The target is a head-tail connector protein from Stenotrophomonas.

Target sequence: MSIPTMMQAKSYLRLIDGDLDAVVILAISAAQAEMDAFIGGDTAALRWPADEDVPGDVTGAALLLLKLHFEESDPERAEQWRAIAQRLLFPYRVASGVKEA

Starting antibody Fv, numbered sequentially along each chain: VH: DVQLQESGPSLVKPSQTLSLTCSVTGDSISSDFWSWIRKFPGNRLEYMGYVYYKGTTVYNPSLKSRISITRDTSKNQYYLDLNSVTTEDTATYYCANDMRGYWGQGTLVTVSA VL: DIVLTQSPATLSVTPGNSVSLSCRASQSVGRRLHWYQQKSHESPRLLIKFISQSDSGIPSRFSGSGSGTDFTLSINSVETEDFGMYFCQQLGATSSTFGGGTKLEIK

The two are predicted to dock like this:
């Protein structure tokens, strides 16, 4: 299962039909890759294999990253959303407190 | 042995800009979250905002029109500017890396005519 | 805004006894909750990070627990050096909020 799930992603983006499903799938994949690169160690899907086990702040961060990859945003706003997502993910980083350049 | 130290004026007149410097040793400010937090008389704490790597800033919405946080990575310093201050801005100002729990000693800034 | 409500506001205790301090969030904060001690004229001292992780050098008598919206700082066998203010912080994505504090004082 993906984080976010297809259902969560479409609900967050307020999409009712399937016209943009292919774009959403690609945005989910990009959001997952970015999240997994930030947290390090095992991927989020391996850490939380069941949807009900995913912490709410992980889902929230994944949805922000999804929106970032689904929509075209100006670079400054995109970096703010990324900072917000990474602050949510910080407790889950391998060896909490490791810095990224 | 990360240390943060605030510096700047202790008295600022209403309508002026409050400007503070945080000097950081033992760690680089080029990455991670570097914050400003203030404590009002009566012990209420308010988070003001942070600067993140690449200089990205995120501010408390209640201050967004008046606050600016900037940094100089070559000096390992980051800064607070709070515009158009009033007596309600009197507080002890802390710089902090709150995700890691590093706080400066705090500096009292009084806003008075 | 996430509101953190700490109770009790003041807790009187005889040294040697154990106490529990409460922090309740108005909505879930995940694991993003810290506990601090602050004595008069000092900067906040991090005790417990991310609900339950003791910071380096913190005595083992301090522990944190909880999840979701309800969090507890426990102090086993309170010592005289433990008196002071205790507060919780939720580390929000765009902003943080702090509890109003619990004053721990000698009975």
């Amino acid at each position: 299962m993906s984080i976010p799930t297809m259902m969560q992603a479409k609900s967050y983006l307020r999409l009712i039909d399937g016209d943009l499903d292919a774009v959403v799938i690609l945005a989910i994949s990009a959001a997952q890759a970015e999240m997994d690169a930030f947290i390090g160690g095992d991927t989020a899907a391996l850490r939380w294999p069941a949807d009900e086990d995913v912490p709410g702040d992980v889902t929230g961060a994944a949805l922000l990253l999804l929106k970032l990859h689904f929509e075209e945003s100006d670079p400054e706003r995109a970096e703010q959303w990324r900072a917000i997502a990474q602050r949510l993910l910080f407790p889950y980083r391998v060896a909490s407190g490791v810095k990224e350049a | 042995d990360v240390q943060l130290q605030e510096s700047g004026p202790s008295l600022v007149k209403p309508s002026q800009t409050l400007s503070l410097t945080c000097s950081v040793t033992g760690d680089s400010i080029s990455s991670d979250f570097w914050s400003w937090i203030r404590k009002f008389p009566g012990n209420r704490l308010e988070y003001m905002g942070y600067v993140y790597y690449k200089g990205t800033t995120v501010y408390n919405p209640s201050l967004k029109s008046r606050i600016s946080i900037t940094r100089d990575t070559s000096k390992n310093q980051y800064y607070l500017d709070l515009n158009s201050v009033t007596t309600e801005d009197t507080a002890t100002y802390y710089c902090a890396n709150d995700m890691r729990g590093y706080w400066g000693q705090g500096t009292l800034v009084t806003v008075s005519a | 805004d996430i509101v953190l409500t700490q109770s009790p506001a003041t807790l009187s205790v005889t040294p040697g006894n154990s106490v529990s301090l409460s922090c309740r969030a108005s909505q879930s904060v995940g694991r993003r909750l810290h506990w601090y001690q602050q004595k008069s004229h000092e900067s906040p001292r991090l005790l417990i990070k991310f609900i339950s992780q003791s910071d380096s050098g913190i005595p083992s008598r301090f522990s944190g627990s909880g999840s979701g919206t309800d969090f507890t700082l426990s102090i086993n066998s309170v010592e005289t050096e433990d008196f002071g203010m205790y507060f919780c912080q939720q580390l929000g994505a765009t902003s943080s909020t702090f509890g109003g504090g619990t004053k721990l004082e000698i009975k």

All the structures and binding effects here are computed predictions, and none has been measured in the lab.

The first trial is heavy-chain T56S in CDR-H2, where the threonine rests against target Glu79 and Gln80. The modeled complex suggests that T56S loosens binding, so the starting design remains the template, the best design so far. Serine keeps both contacts, but the salt bridge from heavy-chain Lys54 to target Glu79 disappears, as do hydrogen bonds to target Arg87 and Gly97. The missing methyl may help seat the loop.

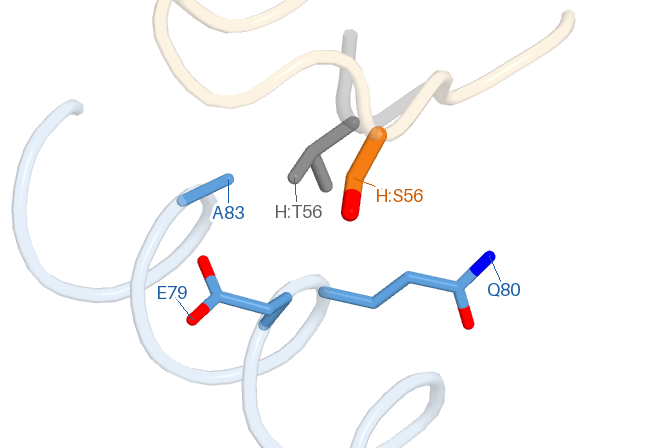
Heavy-chain T56S beside target Glu79, Gln80 and Ala83, with the old side chain gray, the new one orange and target residues blue. Each close-up shows one of several predicted models, with close polar atoms joined by dashes; the description keeps to bonds found in a majority of the models.

Next, heavy-chain R100I is paired with light-chain L91F. Arg100 in CDR-H3 contacts target Gly97 and Lys99 and hydrogen-bonds to the Gly97 backbone, while Leu91 in CDR-L3 only grazes target Arg87. I'd flag this pair as probably much looser than the template. The antibody can no longer be placed reliably on the target. Lost polar contacts or crowding near Arg87 could be responsible, but the two substitutions cannot be separated here.

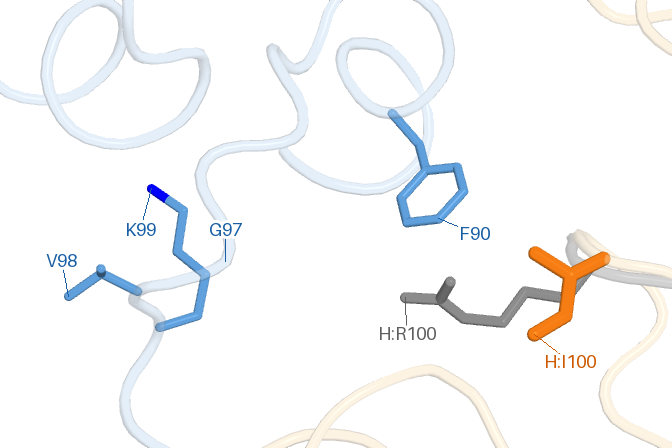
Heavy-chain R100I with target Phe90, Gly97, Val98 and Lys99.

Heavy-chain M99A shortens a CDR-H3 side chain that lies against target Arg87 and Phe90. In this binder, M99A is predicted to reduce binding. The resulting complex is too uncertain to read contacts from. Methionine's flexible, nonpolar chain can fit between an arginine stem and an aromatic ring, and alanine presumably leaves that space empty.

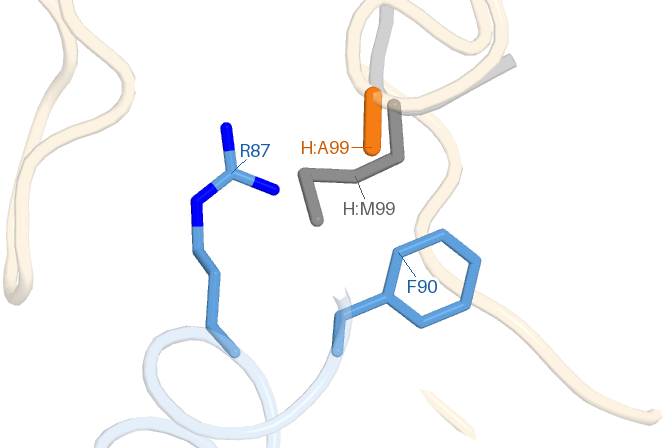
Heavy-chain M99A with target Arg87 and Phe90.

Heavy-chain Y52Q comes with light-chain R31F. Tyr52 in CDR-H2 covers target Ala83 and Gln86 and hydrogen-bonds to the latter, and Arg31 in CDR-L1 leans on target Tyr92. This variant is one to drop, as it is expected to bind far worse. No dependable binding arrangement emerges. Glutamine can still form hydrogen bonds but lacks tyrosine's flat surface, a plausible cost, though the light-chain substitution may contribute too.

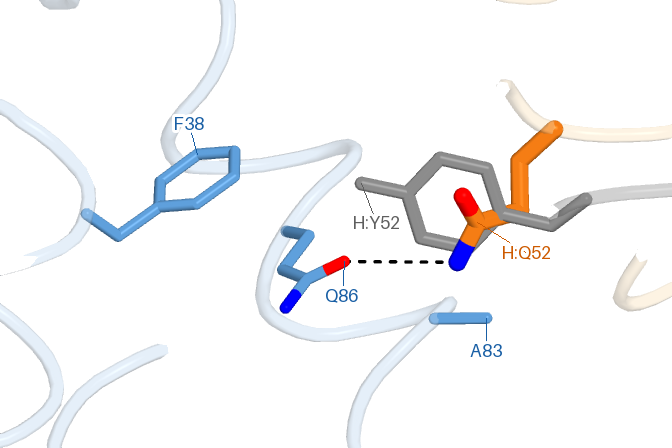
Heavy-chain Y52Q with target Phe38, Ala83 and Gln86.

Heavy-chain V58F enlarges a CDR-H2 residue that only just reaches target Gln80 and Ile84. The substitution enhances predicted affinity, and this variant becomes the template. The ring now sits against both residues, probably filling space that valine leaves open beside the hydrophobic isoleucine. The gain comes despite lost hydrogen bonds to target Gln80 and Gly97 and a lost salt bridge to Glu79. Heavy-chain Arg100 also ends up near target Arg93.

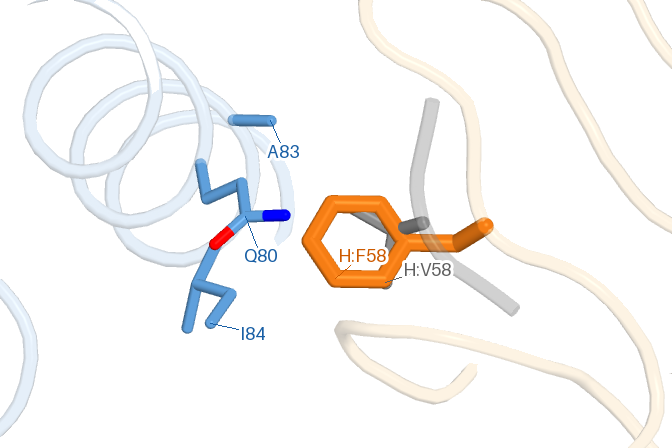
Heavy-chain V58F with target Gln80, Ala83 and Ile84.

Heavy-chain R100Y replaces that arginine, which now touches target Phe90 and has its positive charge close to that of target Arg93. The modeled complex suggests that R100Y leaves binding about the same, so it is not carried forward. Tyrosine keeps the Phe90 contact and hydrogen-bonds to Arg93, and heavy-chain Asp27 gains a salt bridge to target Lys99. These changes look favorable, so the contacts don't explain the flat result.

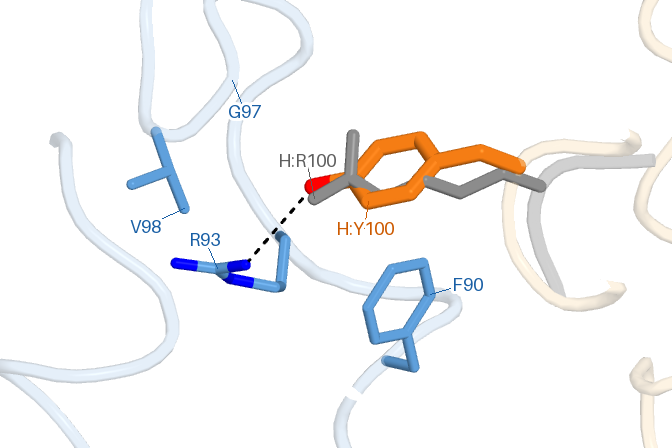
Heavy-chain R100Y with target Phe90, Arg93, Gly97 and Val98.

Heavy-chain Y50P changes a CDR-H2 tyrosine that lies against target Arg87. Flag this one as probably far looser than the template. Proline makes no consistent target contact, and other binder residues lose contacts with target Glu79, Gln86 and Pro91. Beyond removing the ring, proline restricts the backbone and lacks an amide hydrogen, so it may distort the strand that supports the loop.

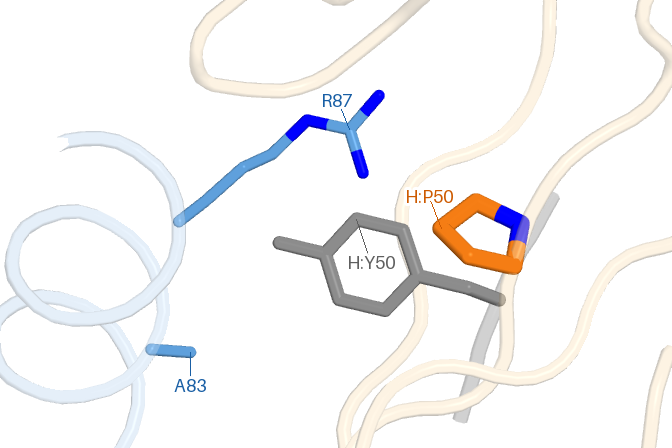
Heavy-chain Y50P with target Ala83 and Arg87.

The next trial combines heavy-chain F58R with light-chain G92D. Phe58 contacts target Gln80 and Ile84, while Gly92 in CDR-L3 hydrogen-bonds through its backbone to target Arg87. In this binder, the pair is predicted to reduce binding sharply, and the model finds no trustworthy placement. Arginine would bring charge up against Ile84, and aspartate adds a side chain where there may be no room. Either could outweigh any attraction between the new acid and Arg87.

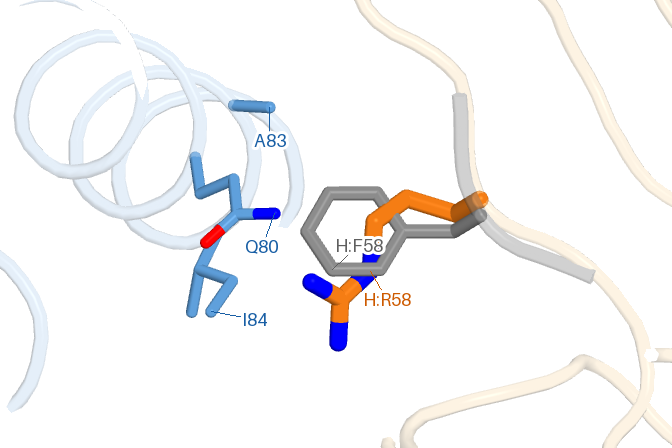
Heavy-chain F58R, laid onto the earlier design's pose, with target Gln80, Ala83 and Ile84.

Heavy-chain Y53L is tried with light-chain F50I. Tyr53 in CDR-H2 touches target Glu79, and Phe50 in CDR-L2 spans target Phe90 and Pro91. The variant is a drop, with weaker computed binding. Leu53 merely brushes target Gln86, and Ile50 keeps Pro91 but loses Phe90. New polar contacts to target Arg87 and Glu79 apparently fail to make up for the lost aromatic surface, though either ring could be the important one.

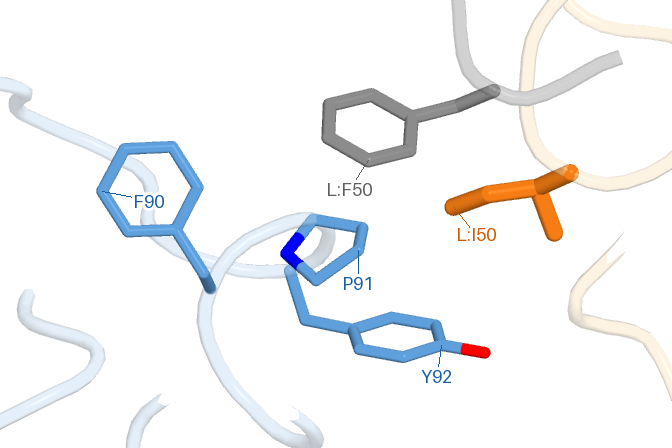
Light-chain F50I with target Phe90, Pro91 and Tyr92.

Heavy-chain Y50L returns to the tyrosine beside target Arg87. The substitution reduces modeled affinity. Leucine still touches Arg87, while heavy-chain Phe58 picks up target Ala83 and heavy-chain Thr56 loses target Glu79. With both leucine and proline falling short, the likely preference is for an aromatic ring, whose face can interact with arginine's charged group.

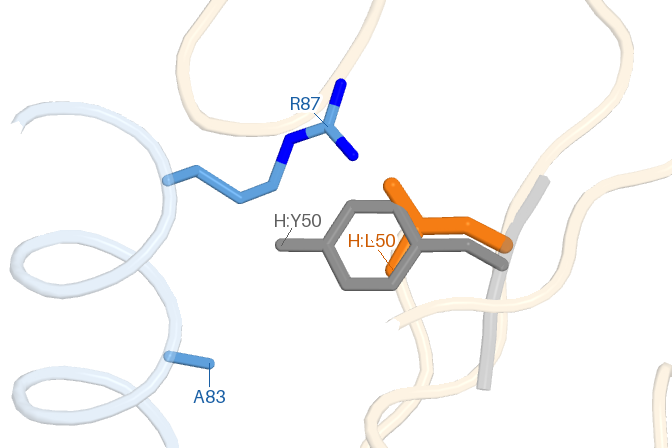
Heavy-chain Y50L with target Ala83 and Arg87.

Light-chain F50L changes only the ring that spans target Phe90 and Pro91. The modeled complex suggests that F50L loosens binding relative to the template. Leucine contacts target Pro91 and Tyr92 but misses Phe90, and light-chain Arg31 and Arg32 lose their respective contacts with Tyr92 and Pro91. Both aliphatic replacements give up Phe90, which points to a need for phenylalanine's reach or its ring.

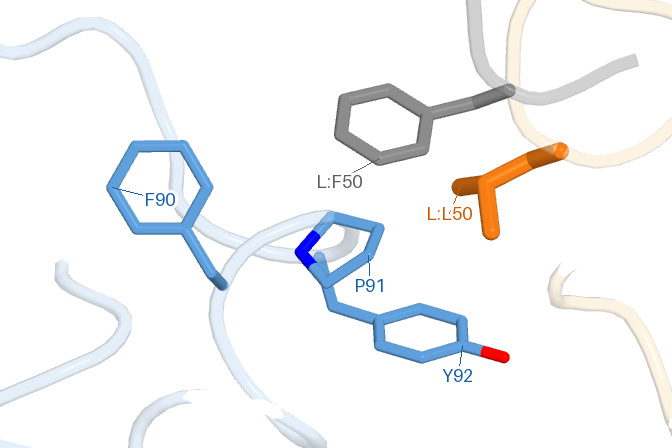
Light-chain F50L with target Phe90, Pro91 and Tyr92.

Heavy-chain T56V comes with light-chain K49S. Thr56 sits against target Glu79 and Gln80, whereas Lys49 is a framework residue without a persistent target contact. I'd flag the pair as probably tighter than the template, and both substitutions are carried forward. Val56 keeps the same neighbors, and Ser49 also stays off the target. Valine retains the branched shape that serine lacks at heavy-chain position 56, so shape may matter more there than the hydroxyl. An indirect benefit from removing the lysine is also possible.

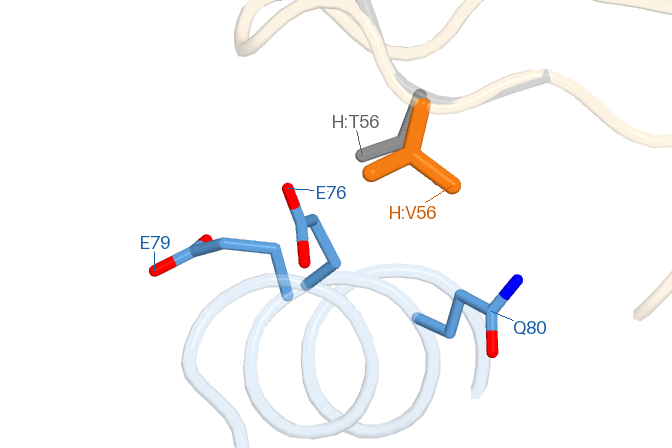
Heavy-chain T56V with target Glu76, Glu79 and Gln80.

Heavy-chain K54Y/F58S alters two CDR-H2 residues: Lys54, which touches target Glu79, and Phe58, which covers target Gln80 and Ile84. This variant is a drop, predicted to bind far worse. Tyr54 still reaches Glu79, but Ser58 has no lasting contact, and the salt bridge from heavy-chain Asp98 to target Arg87 is gone. Given the earlier gain from V58F alone, losing that ring is the likelier cause, although K54Y is not cleared.

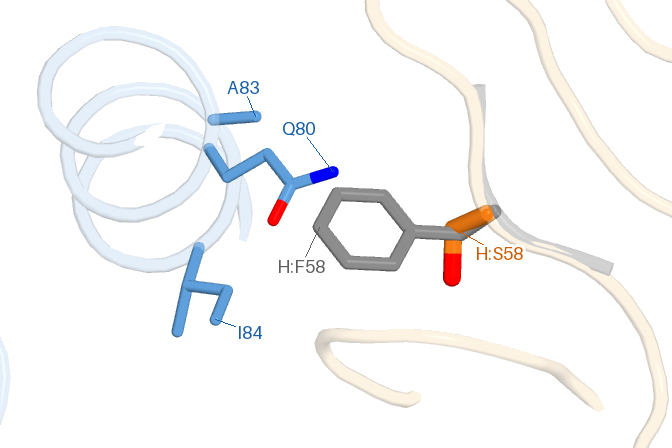
Heavy-chain F58S with target Gln80, Ala83 and Ile84.

Heavy-chain F33Y adds a hydroxyl to a CDR-H1 ring nestled among target Ala83, Gln86, Arg87 and Phe90. In this binder, F33Y is expected to reduce binding. Tyrosine forms hydrogen bonds to the target backbone at Ala83 and Arg87 but loses contact with Phe90. Those bonds may not repay the cost of shifting the ring and stripping water from the hydroxyl.

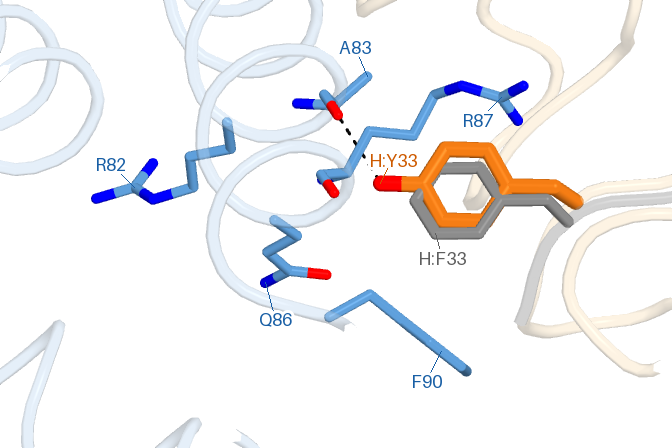
Heavy-chain F33Y with target Arg82, Ala83, Gln86, Arg87 and Phe90.

Light-chain A93D replaces a CDR-L3 alanine that rests on target Ile84 and Leu88. The substitution greatly reduces predicted affinity. The complex is too poorly defined to assign new contacts. A carboxylate pressed against two hydrophobic side chains is probably costly, even with target Arg87 nearby.

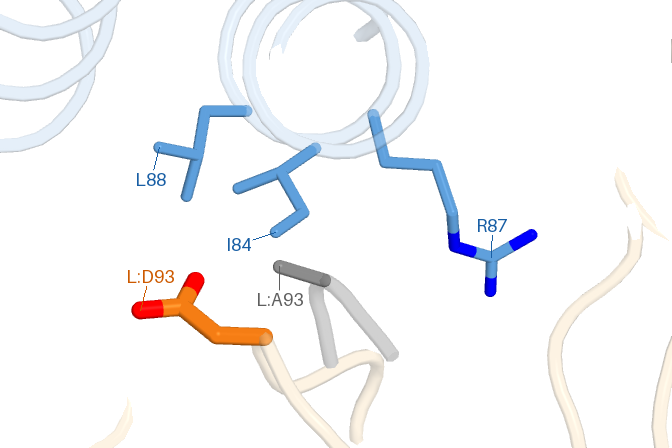
Light-chain A93D, laid onto the earlier design's pose, with target Ile84, Arg87 and Leu88.

Light-chain G30Y puts a large side chain on a CDR-L1 position that only skims target Asp57. The modeled complex suggests that G30Y tightens binding, and it joins the template. Tyrosine lies against target Gly56 and Asp57, with the other contacts unchanged. Glycine leaves the target's backbone accessible, which likely gives the ring a surface to cover.

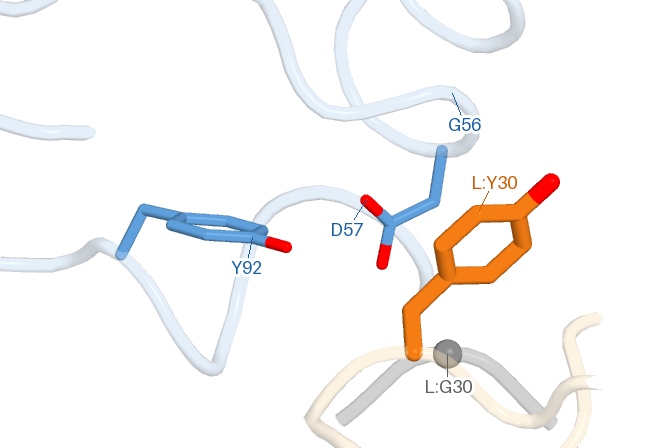
Light-chain G30Y with target Gly56, Asp57 and Tyr92.

Light-chain R31I changes the neighboring arginine, which leans on target Tyr92. Flag R31I as probably looser than the template. Isoleucine touches both Pro91 and Tyr92 of the target, while light-chain Arg32 loses Pro91 and settles against target Asp57. The new Pro91 contact may simply displace an existing one, though the contacts alone don't fully explain the decline.

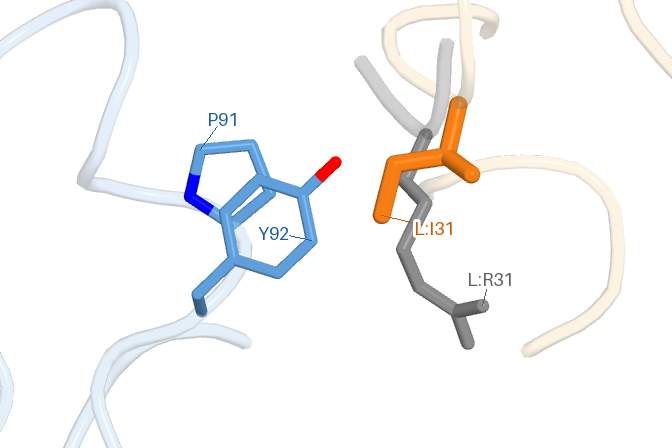
Light-chain R31I with target Pro91 and Tyr92.

The best design overall carries heavy-chain T56V/V58F and light-chain G30Y/K49S. It is predicted to bind far better than the starting antibody, and its interface is modeled with confidence.

Final design: VH: DVQLQESGPSLVKPSQTLSLTCSVTGDSISSDFWSWIRKFPGNRLEYMGYVYYKGVTFYNPSLKSRISITRDTSKNQYYLDLNSVTTEDTATYYCANDMRGYWGQGTLVTVSA VL: DIVLTQSPATLSVTPGNSVSLSCRASQSVYRRLHWYQQKSHESPRLLISFISQSDSGIPSRFSGSGSGTDFTLSINSVETEDFGMYFCQQLGATSSTFGGGTKLEIK

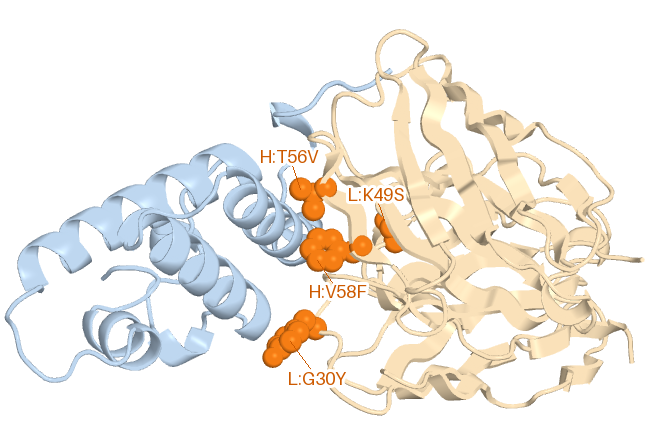
The whole final complex, with the target pale blue, the binder pale orange and the side chains that differ from the start as orange spheres.

The predictions favor a binder that covers the target's helical surface from Glu79 to Tyr92 and surrounds Arg87. That arginine takes a salt bridge from heavy-chain Asp98 and a backbone hydrogen bond from light-chain Gly92, with heavy-chain Phe33, Tyr50 and Met99 around it. The preferred side chains at those last three positions are a ring without a hydroxyl, an aromatic ring and a long nonpolar chain, respectively. Light-chain position 50 favors phenylalanine over aliphatic residues against target Phe90 and Pro91. Heavy-chain Tyr52, at target Gln86, also looks worth keeping, though it is changed only in a pair.

The predicted gains come around this core, most clearly from aromatic rings at positions that previously made only marginal contact: heavy-chain 58 over target Gln80 and Ile84, and light-chain 30 over target Gly56 and Asp57. Heavy-chain 56 seems to prefer a branched side chain, and light-chain 31 does better with arginine than with isoleucine. The models argue against shrinking the central side chains, putting proline at heavy-chain 50, or bringing charge against target Ile84 and Leu88, where the small, nonpolar light-chain Ala93 fits. An extra hydrogen bond is not enough on its own to improve predicted binding.